Q: The target is a eukaryotic glutaredoxin: MALAKAKEIVASNPIVVFNKSYCPYCVAVKELLRKLGATYKVIELNTESDGSEIQASLKEWTGQHIVPNVFIGGKHIGGCDDN

The starting antibody Fv is: VH: QVQLPESGPRLVKPSETLSLTCSVSGESITASGNYWTWIRQHPGKGLEWIGNIDVSRMTFYSPSLKTRLTISIDTSKNQFYLRLNSATAADTAVYYCARDRETETEEGVSAFIMDVWGQGTTVTVSS VL: DIVMTQSPLSLPVTPGEPASISCRSSQSLVNSDGYSSLDWYLQKPGQSPQLLIYLASYRFSGVPDRFSGSGSGTYFTLKISRVEAEDVGVYYCMQSRRLPLTFGQGTKVEIK

Modelled complex:
């Protein structure tokens, strides 16, 4: 169910950032997107009730466990400096 | 026990590339939740964060160095690297690698911490 | 960039006496979870930095309980209840709220 939920969120939003509240790298990605004028959906894994299951599903789906985990137009994207 | 020895040339000529290696021992560089980090300390001064890389090759760079800076990772060698182009005397420093990793308190509160540091390597940029 | 400012920059101490170091940030370090992303490091002479305190007040594994941290938001304090000779070195606060990660200037603690 967590994988299907993650795929639905990604399919329903032009940009999705899976993040954690304490992660400065996640803050950096969100700031870049805001400066570019992008509208994005944030899923905060450490405050979601099923966040750990979602994160595990993201690793299975994309190969990436670490946050920030970013999707643009439904496609998995690397970190801020890699974009 | 995890160790992060730094290695590379100790003397670099101006305008050349400063290149360092951090060898990770005691754990896989692909271990979850780690940002592999470079930090430097100028002579008689404080600490400066340079940047880091994770296993997905996502990089984050200090804005002051970004135009000259490349951080890369080789998972088969369990190593990550620093390359700083166009070196100047201002790049003379002790360079550390460090592990920035997720941790959790007994109360379940999470953070990133730099809990393991290399011993440091001095790089001098001089003619 | 978040500027971290430590006070004092030099702290001569007598062994057995308390010591206190302050750190101020130019911006709030509070995360959405209510905790502050402020860490303390000690660099002993000739050594690399070592973590003492994270999240303003949590002692890292193996750190003696004579070290304590407090504060939130923009003002933080590291206290040593009774300084020992092995506590000499340079103490740094560091913020991990936003990139670039930034350190204070350091506080040199030495035996007078």
């Amino acid at each position: 169910m967590a994988l299907a939920k993650a795929k639905e969120i990604v399919a329903s939003n032009p940009i999705v950032v899976f993040n954690k509240s304490y992660c400065p790298y996640c803050v950096a990605v969100k700031e870049l997107l805001r400066k570019l004028g992008a509208t994005y959906k944030v899923i905060e894994l450490n405050t979601e009730s099923d966040g750990s299951e979602i994160q595990a599903s993201l690793k299975e789906w994309t190969g990436q466990h670490i946050v920030p985990n970013v999707f643009i137009g439904g496609k998995h994207i690397g970190g801020c400096d890699d974009n | 026990q995890v160790q992060l020895p730094e290695s590379g040339p100790r003397l670099v000529k101006p305008s050349e590339t400063l290149s360092l290696t951090c060898s990770v021992s005691g754990e896989s560089i692909t271990a979850s939740g780690n940002y592999w980090t470079w930090i430097r300390q100028h002579p008689g001064k404080g600490l400066e964060w340079i940047g880091n890389i994770d296993v997905s090759r996502m990089t984050f760079y200090s804005p002051s160095l970004k135009t000259r800076l490349t951080i890369s990772i080789d998972t088969s060698k369990n190593q990550f690297y620093l390359r700083l182009n166009s070196a100047t005397a201002a790049d003379t420093a002790v360079y550390y690698c460090a592990r920035d990793r997720e941790t959790e308190t007994e109360e379940g509160v999470s953070a990133f911490i730099m809990d393991v540091w290399g011993q440091g390597t001095t790089v001098t940029v001089s003619s | 960039d978040i500027v971290m400012t430590q006070s004092p920059l030099s702290l001569p101490v007598t062994p057995g006496e308390p010591a206190s170091i302050s750190c101020r940030s130019s911006q709030s370090l509070v995360n959405s979870d209510g905790y502050s992303s402020l860490d303390w490091y000690l660099q002993k002479p000739g050594q690399s930095p070592q973590l003492l305190i994270y999240l303003a007040s949590y002692r890292f594994s193996g750190v003696p309980d004579r070290f304590s941290g407090s504060g939130s938001g923009t003002y933080f304090t590291l206290k040593i209840s009774r300084v020992e000779a092995e506590d000499v070195g340079v103490y740094y606060c560091m913020q991990s709220r936003r990139l670039p990660l930034t350190f204070g200037q350091g506080t040199k603690v030495e035996i007078k």

Where do they meet?

A: The antibody covers the target's loop from K20 to C23, the helix that follows, including P24, Y25 and E31, and a second loop around I66. Binder residues are marked HC or LC for heavy or light chain, and unmarked residues belong to the target. Numbering is sequential along each chain. All structures and binding outcomes here are computed, not measured. Each trial is compared with the incumbent, the best design so far.

Q: The first mutation is HC F60→T, in CDR-H2, where the phenylalanine lies against Y25, A28 and V29. Would predicted binding suffer?

A: Yes, it would. Threonine keeps Y25 and its backbone hydrogen-bonds to D81, but it loses A28 and V29, and HC M58 trades P68 and G79 for D82. A small polar side chain probably cannot cover this hydrophobic face of the helix.

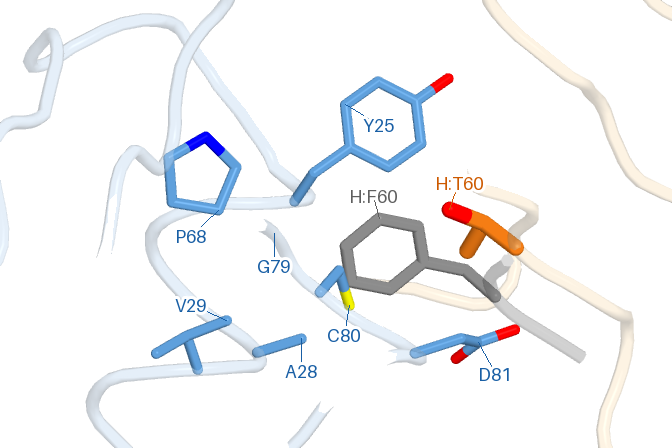
HC F60→T beside Y25, A28 and V29, with the old side chain gray, the new one orange and target residues blue. Throughout, dashed lines are the polar contacts of just the one model drawn; a bond that most other predictions lack is treated as absent in the text.

Q: HC Y35, in CDR-H1, touches Y25 and I66 and hydrogen-bonds to the V67 backbone. What is expected of HC Y35→N?

A: Binding likely comparable to the incumbent's. Asparagine retains only Y25, and HC M58 loses G79. The tyrosine's other contacts apparently contribute less than their appearance suggests.

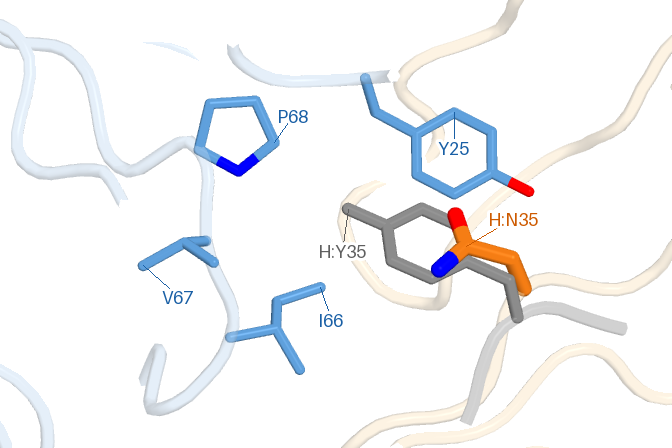
HC Y35→N with Y25, I66 and V67.

Q: HC R57, in CDR-H2, has no stable contact with the target. Does the HC R57→H variant hold on as well in the model?

A: Yes, just as well. Histidine reaches C80 while HC M58 loses G79, which may amount to an even exchange at the rim.

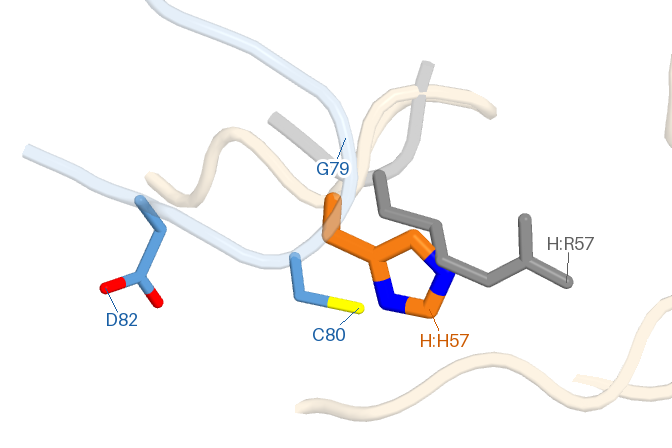
HC R57→H with G79, C80 and D82.

Q: HC E102, in CDR-H3, forms a salt bridge with K20 and both touches and hydrogen-bonds to Y22. Would HC E102→A hurt predicted binding?

A: Yes. The complex has no reliable modelled arrangement, so new contacts cannot be described. Alanine offers neither charge nor a side-chain hydrogen-bond acceptor, which suggests the carboxylate helps anchor the loop.

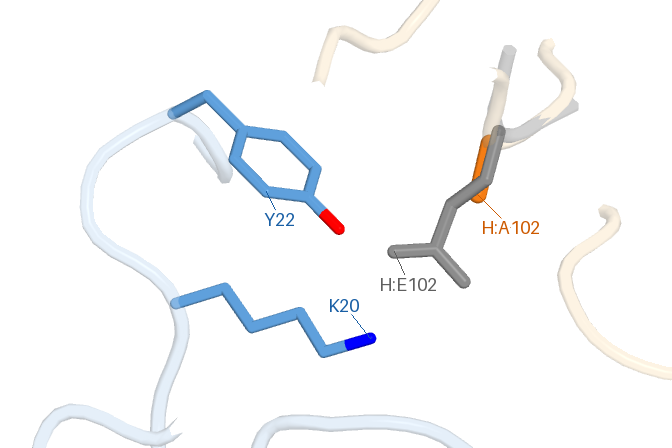
HC E102→A with K20 and Y22.

Q: HC S110, in the same loop, rests against Y22. What is the forecast for HC S110→G?

A: A large predicted improvement, and this variant becomes the incumbent. Glycine only grazes Y22, so added contact at this position is not the explanation. Removing the side chain may relieve crowding, or allow a backbone shape that seats the loop better.

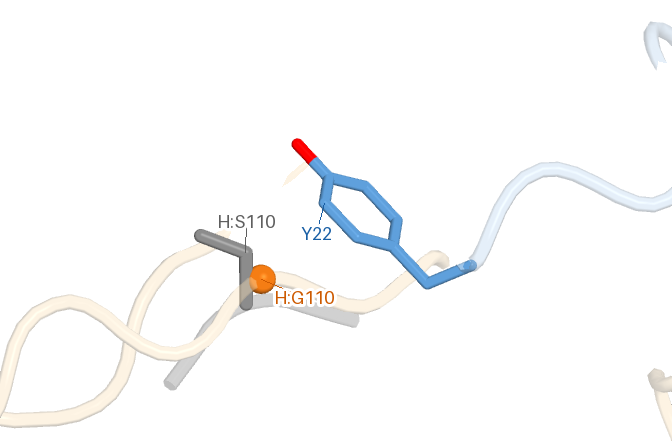
HC S110→G with Y22.

Q: LC R98, in CDR-L3, makes a salt bridge with E31. With LC R98→H, is the modelled hold as good as before?

A: Yes, about the same. Histidine hydrogen-bonds to E31 instead, so a full positive charge seems unnecessary here.

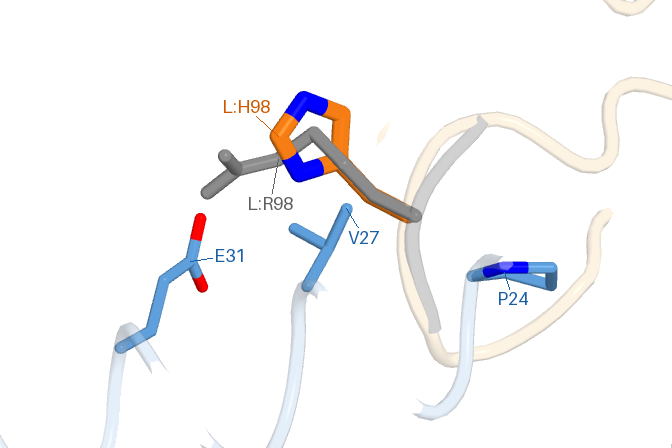
LC R98→H with P24, V27 and E31.

Q: The incumbent's HC G110 just brushes Y22. If HC G110→I were made, would predicted binding suffer?

A: Yes, severely, and the model cannot place the antibody with confidence. Glycine outranks both serine and isoleucine, which fits a tight space or a backbone that resists a bulky, branched residue. Glycine stays.

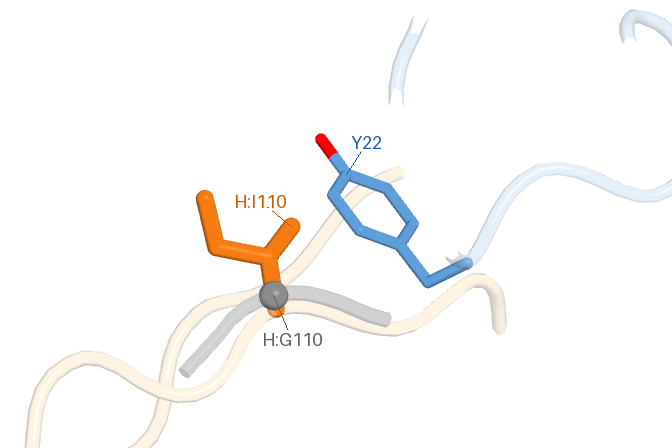
HC G110→I with Y22.

Q: HC T30, in CDR-H1, makes no lasting target contact. How is HC T30→P expected to compare?

A: Likely level with the incumbent. Proline also stays clear of the target. A hydrogen bond between HC S32 and H65 disappears, apparently at little cost.

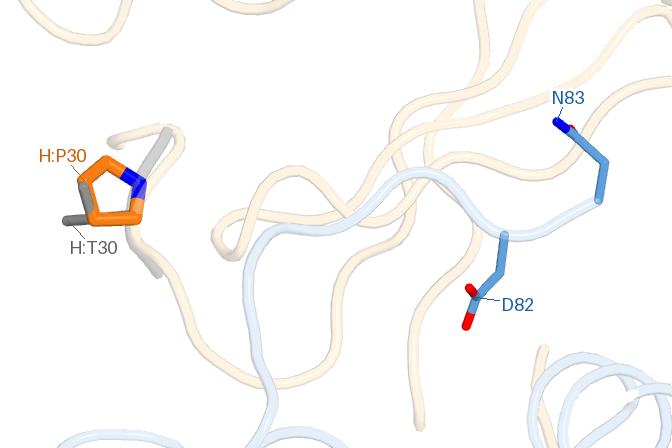
HC T30→P with D82 and N83.

Q: Nearby, HC G33 has only a glancing contact with I66. Does HC G33→D hold on as well in the prediction?

A: Yes, and even better, so it joins HC G110 in the incumbent. Aspartate lies against H65 and I66 and hydrogen-bonds to H65 and the I66 backbone, while HC S32 gives up its bond to H65. A short polar side chain seems to fill unused space and engage this loop more fully.

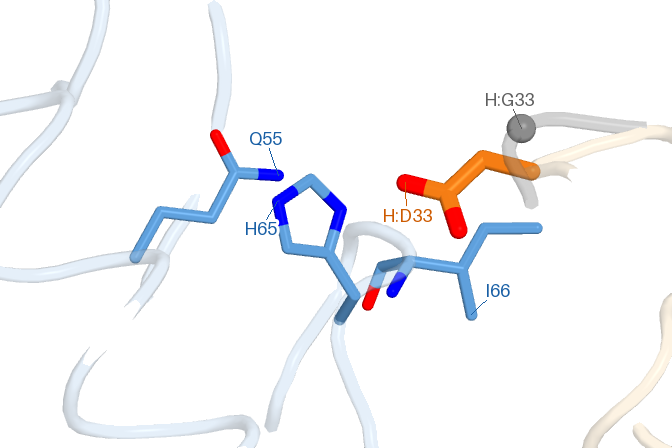
HC G33→D with Q55, H65 and I66.

Q: LC N31, in CDR-L1, sits against S21 and Y22. Would LC N31→L weaken predicted binding?

A: No, it would hold steady. Leucine keeps Y22, and HC F112 gains P24, but the hydrogen bonds from LC S32 to E44 and LC D33 to S21 are lost. Either the changes offset each other or those bonds matter little.

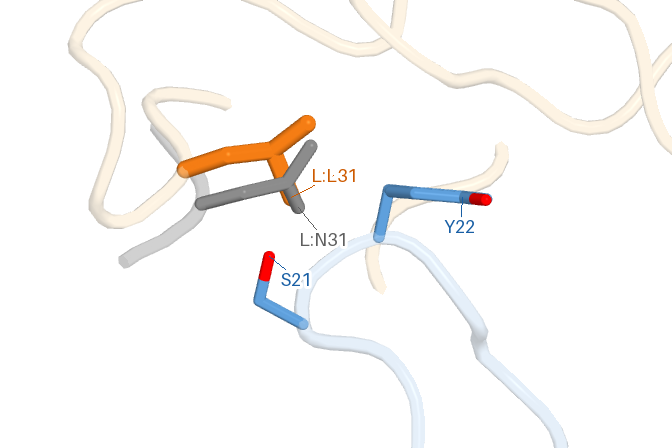
LC N31→L with S21 and Y22.

Q: HC Y35 still touches Y25 and I66 and bonds to the V67 backbone. What is the expected outcome of HC Y35→L?

A: Likely comparable. Leucine keeps both packing partners without the hydrogen bond, and HC F60 shifts from A28 and V29 to P68. Tyrosine, asparagine and leucine all touch Y25, so that may be all this position needs. The shift also suggests that HC F60 has more than one workable seat.

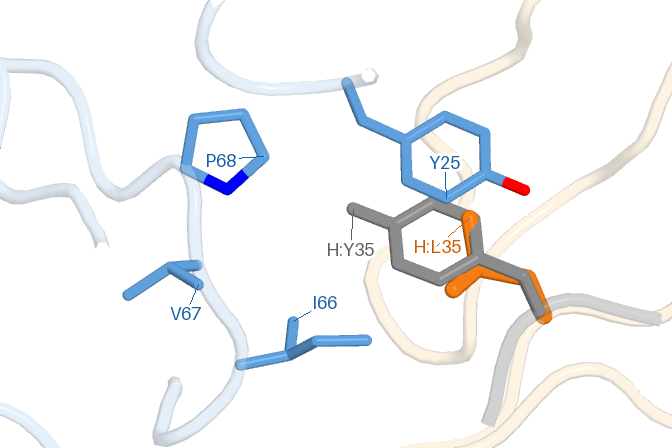
HC Y35→L with Y25, I66 and V67.

Q: LC S32, in CDR-L1, hydrogen-bonds to E44. Is LC S32→D predicted to hold the target as well?

A: Yes, just as well. Aspartate touches S21, LC N31 loses that contact, and HC F112 picks up P24. The new negative charge sits close to E44 without an evident penalty, perhaps because water screens this edge of the interface.

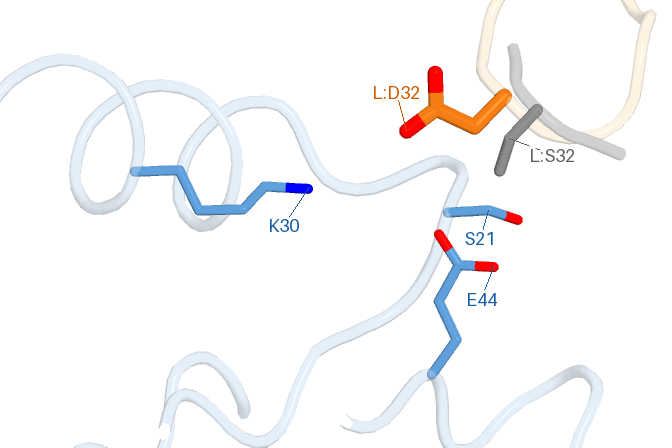
LC S32→D with S21, K30 and E44.

Q: LC R98 still pairs with E31. Would predicted binding suffer with LC R98→W?

A: No, it would stay about level. Tryptophan leaves E31 and leans on V27. With arginine, histidine and tryptophan faring alike, the salt bridge looks replaceable by polar or hydrophobic contact.

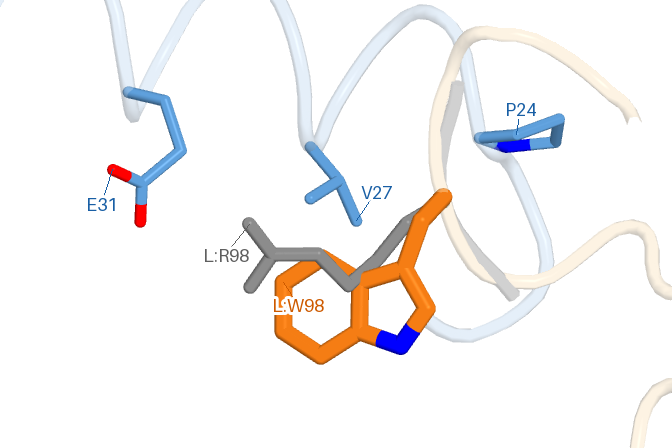
LC R98→W with P24, V27 and E31.

Q: HC E102 lies against K20 and Y22, with a salt bridge to the first and a hydrogen bond to the second. What is expected of HC E102→D?

A: Likely improved binding, and the mutation is carried forward. Aspartate preserves the salt bridge, the hydrogen bond and the packing on Y22. Elsewhere, HC S56 bonds to the G78 backbone, HC M58 gains P68 and HC F112 gains V67. The shorter side chain may draw the heavy chain closer while keeping the carboxylate that alanine lacks.

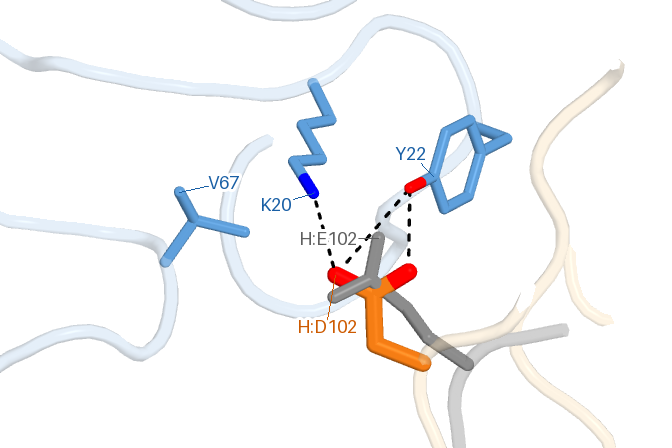
HC E102→D with K20, Y22 and V67.

Q: LC S96, in CDR-L3, hardly reaches Y22 and P24. Does LC S96→K keep its modelled hold?

A: Yes, much as before, and the incumbent stands. Lysine rests on P24 but finds no charged partner, which may be why its extra reach brings no clear gain.

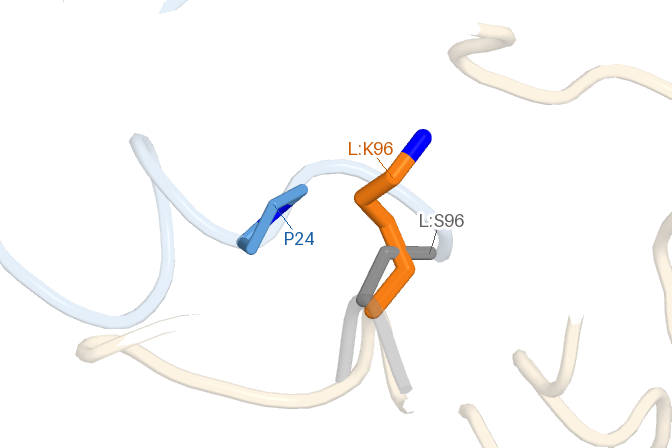
LC S96→K with P24.

Q: Which design is best overall?

A: The one carrying HC G33→D/E102→D/S110→G. It is predicted to bind far better than the start, with a confidently modelled interface. Its sequence is: VH: QVQLPESGPRLVKPSETLSLTCSVSGESITASDNYWTWIRQHPGKGLEWIGNIDVSRMTFYSPSLKTRLTISIDTSKNQFYLRLNSATAADTAVYYCARDRDTETEEGVGAFIMDVWGQGTTVTVSS VL: DIVMTQSPLSLPVTPGEPASISCRSSQSLVNSDGYSSLDWYLQKPGQSPQLLIYLASYRFSGVPDRFSGSGSGTYFTLKISRVEAEDVGVYYCMQSRRLPLTFGQGTKVEIK

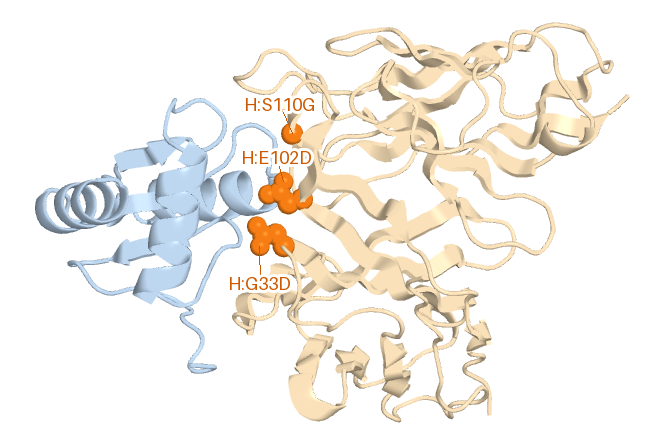
The final complex, with the target pale blue, the binder pale orange and the side chains that differ from the start as orange spheres.

Q: What does this target want from a binder?

A: The predictions favor a carboxylate at HC 102 facing K20 and Y22, preferably aspartate, along with glycine at HC 110 and aspartate at HC 33 to engage H65 and I66. They favor a large hydrophobic side chain at HC 60, where phenylalanine covers Y25, A28 and V29.

HC N52 and HC D100 also hydrogen-bond to Y25, HC F112 lies across Y22, C23, Y25 and V67, and LC L99 and LC L101 cover P24, though no trial tests these residues. HC 30, 35 and 57 and LC 31, 32, 96 and 98 accept the substitutions tried with little predicted change. The predictions argue against bulk at HC 110, removing the acid at HC 102, and a small polar residue at HC 60.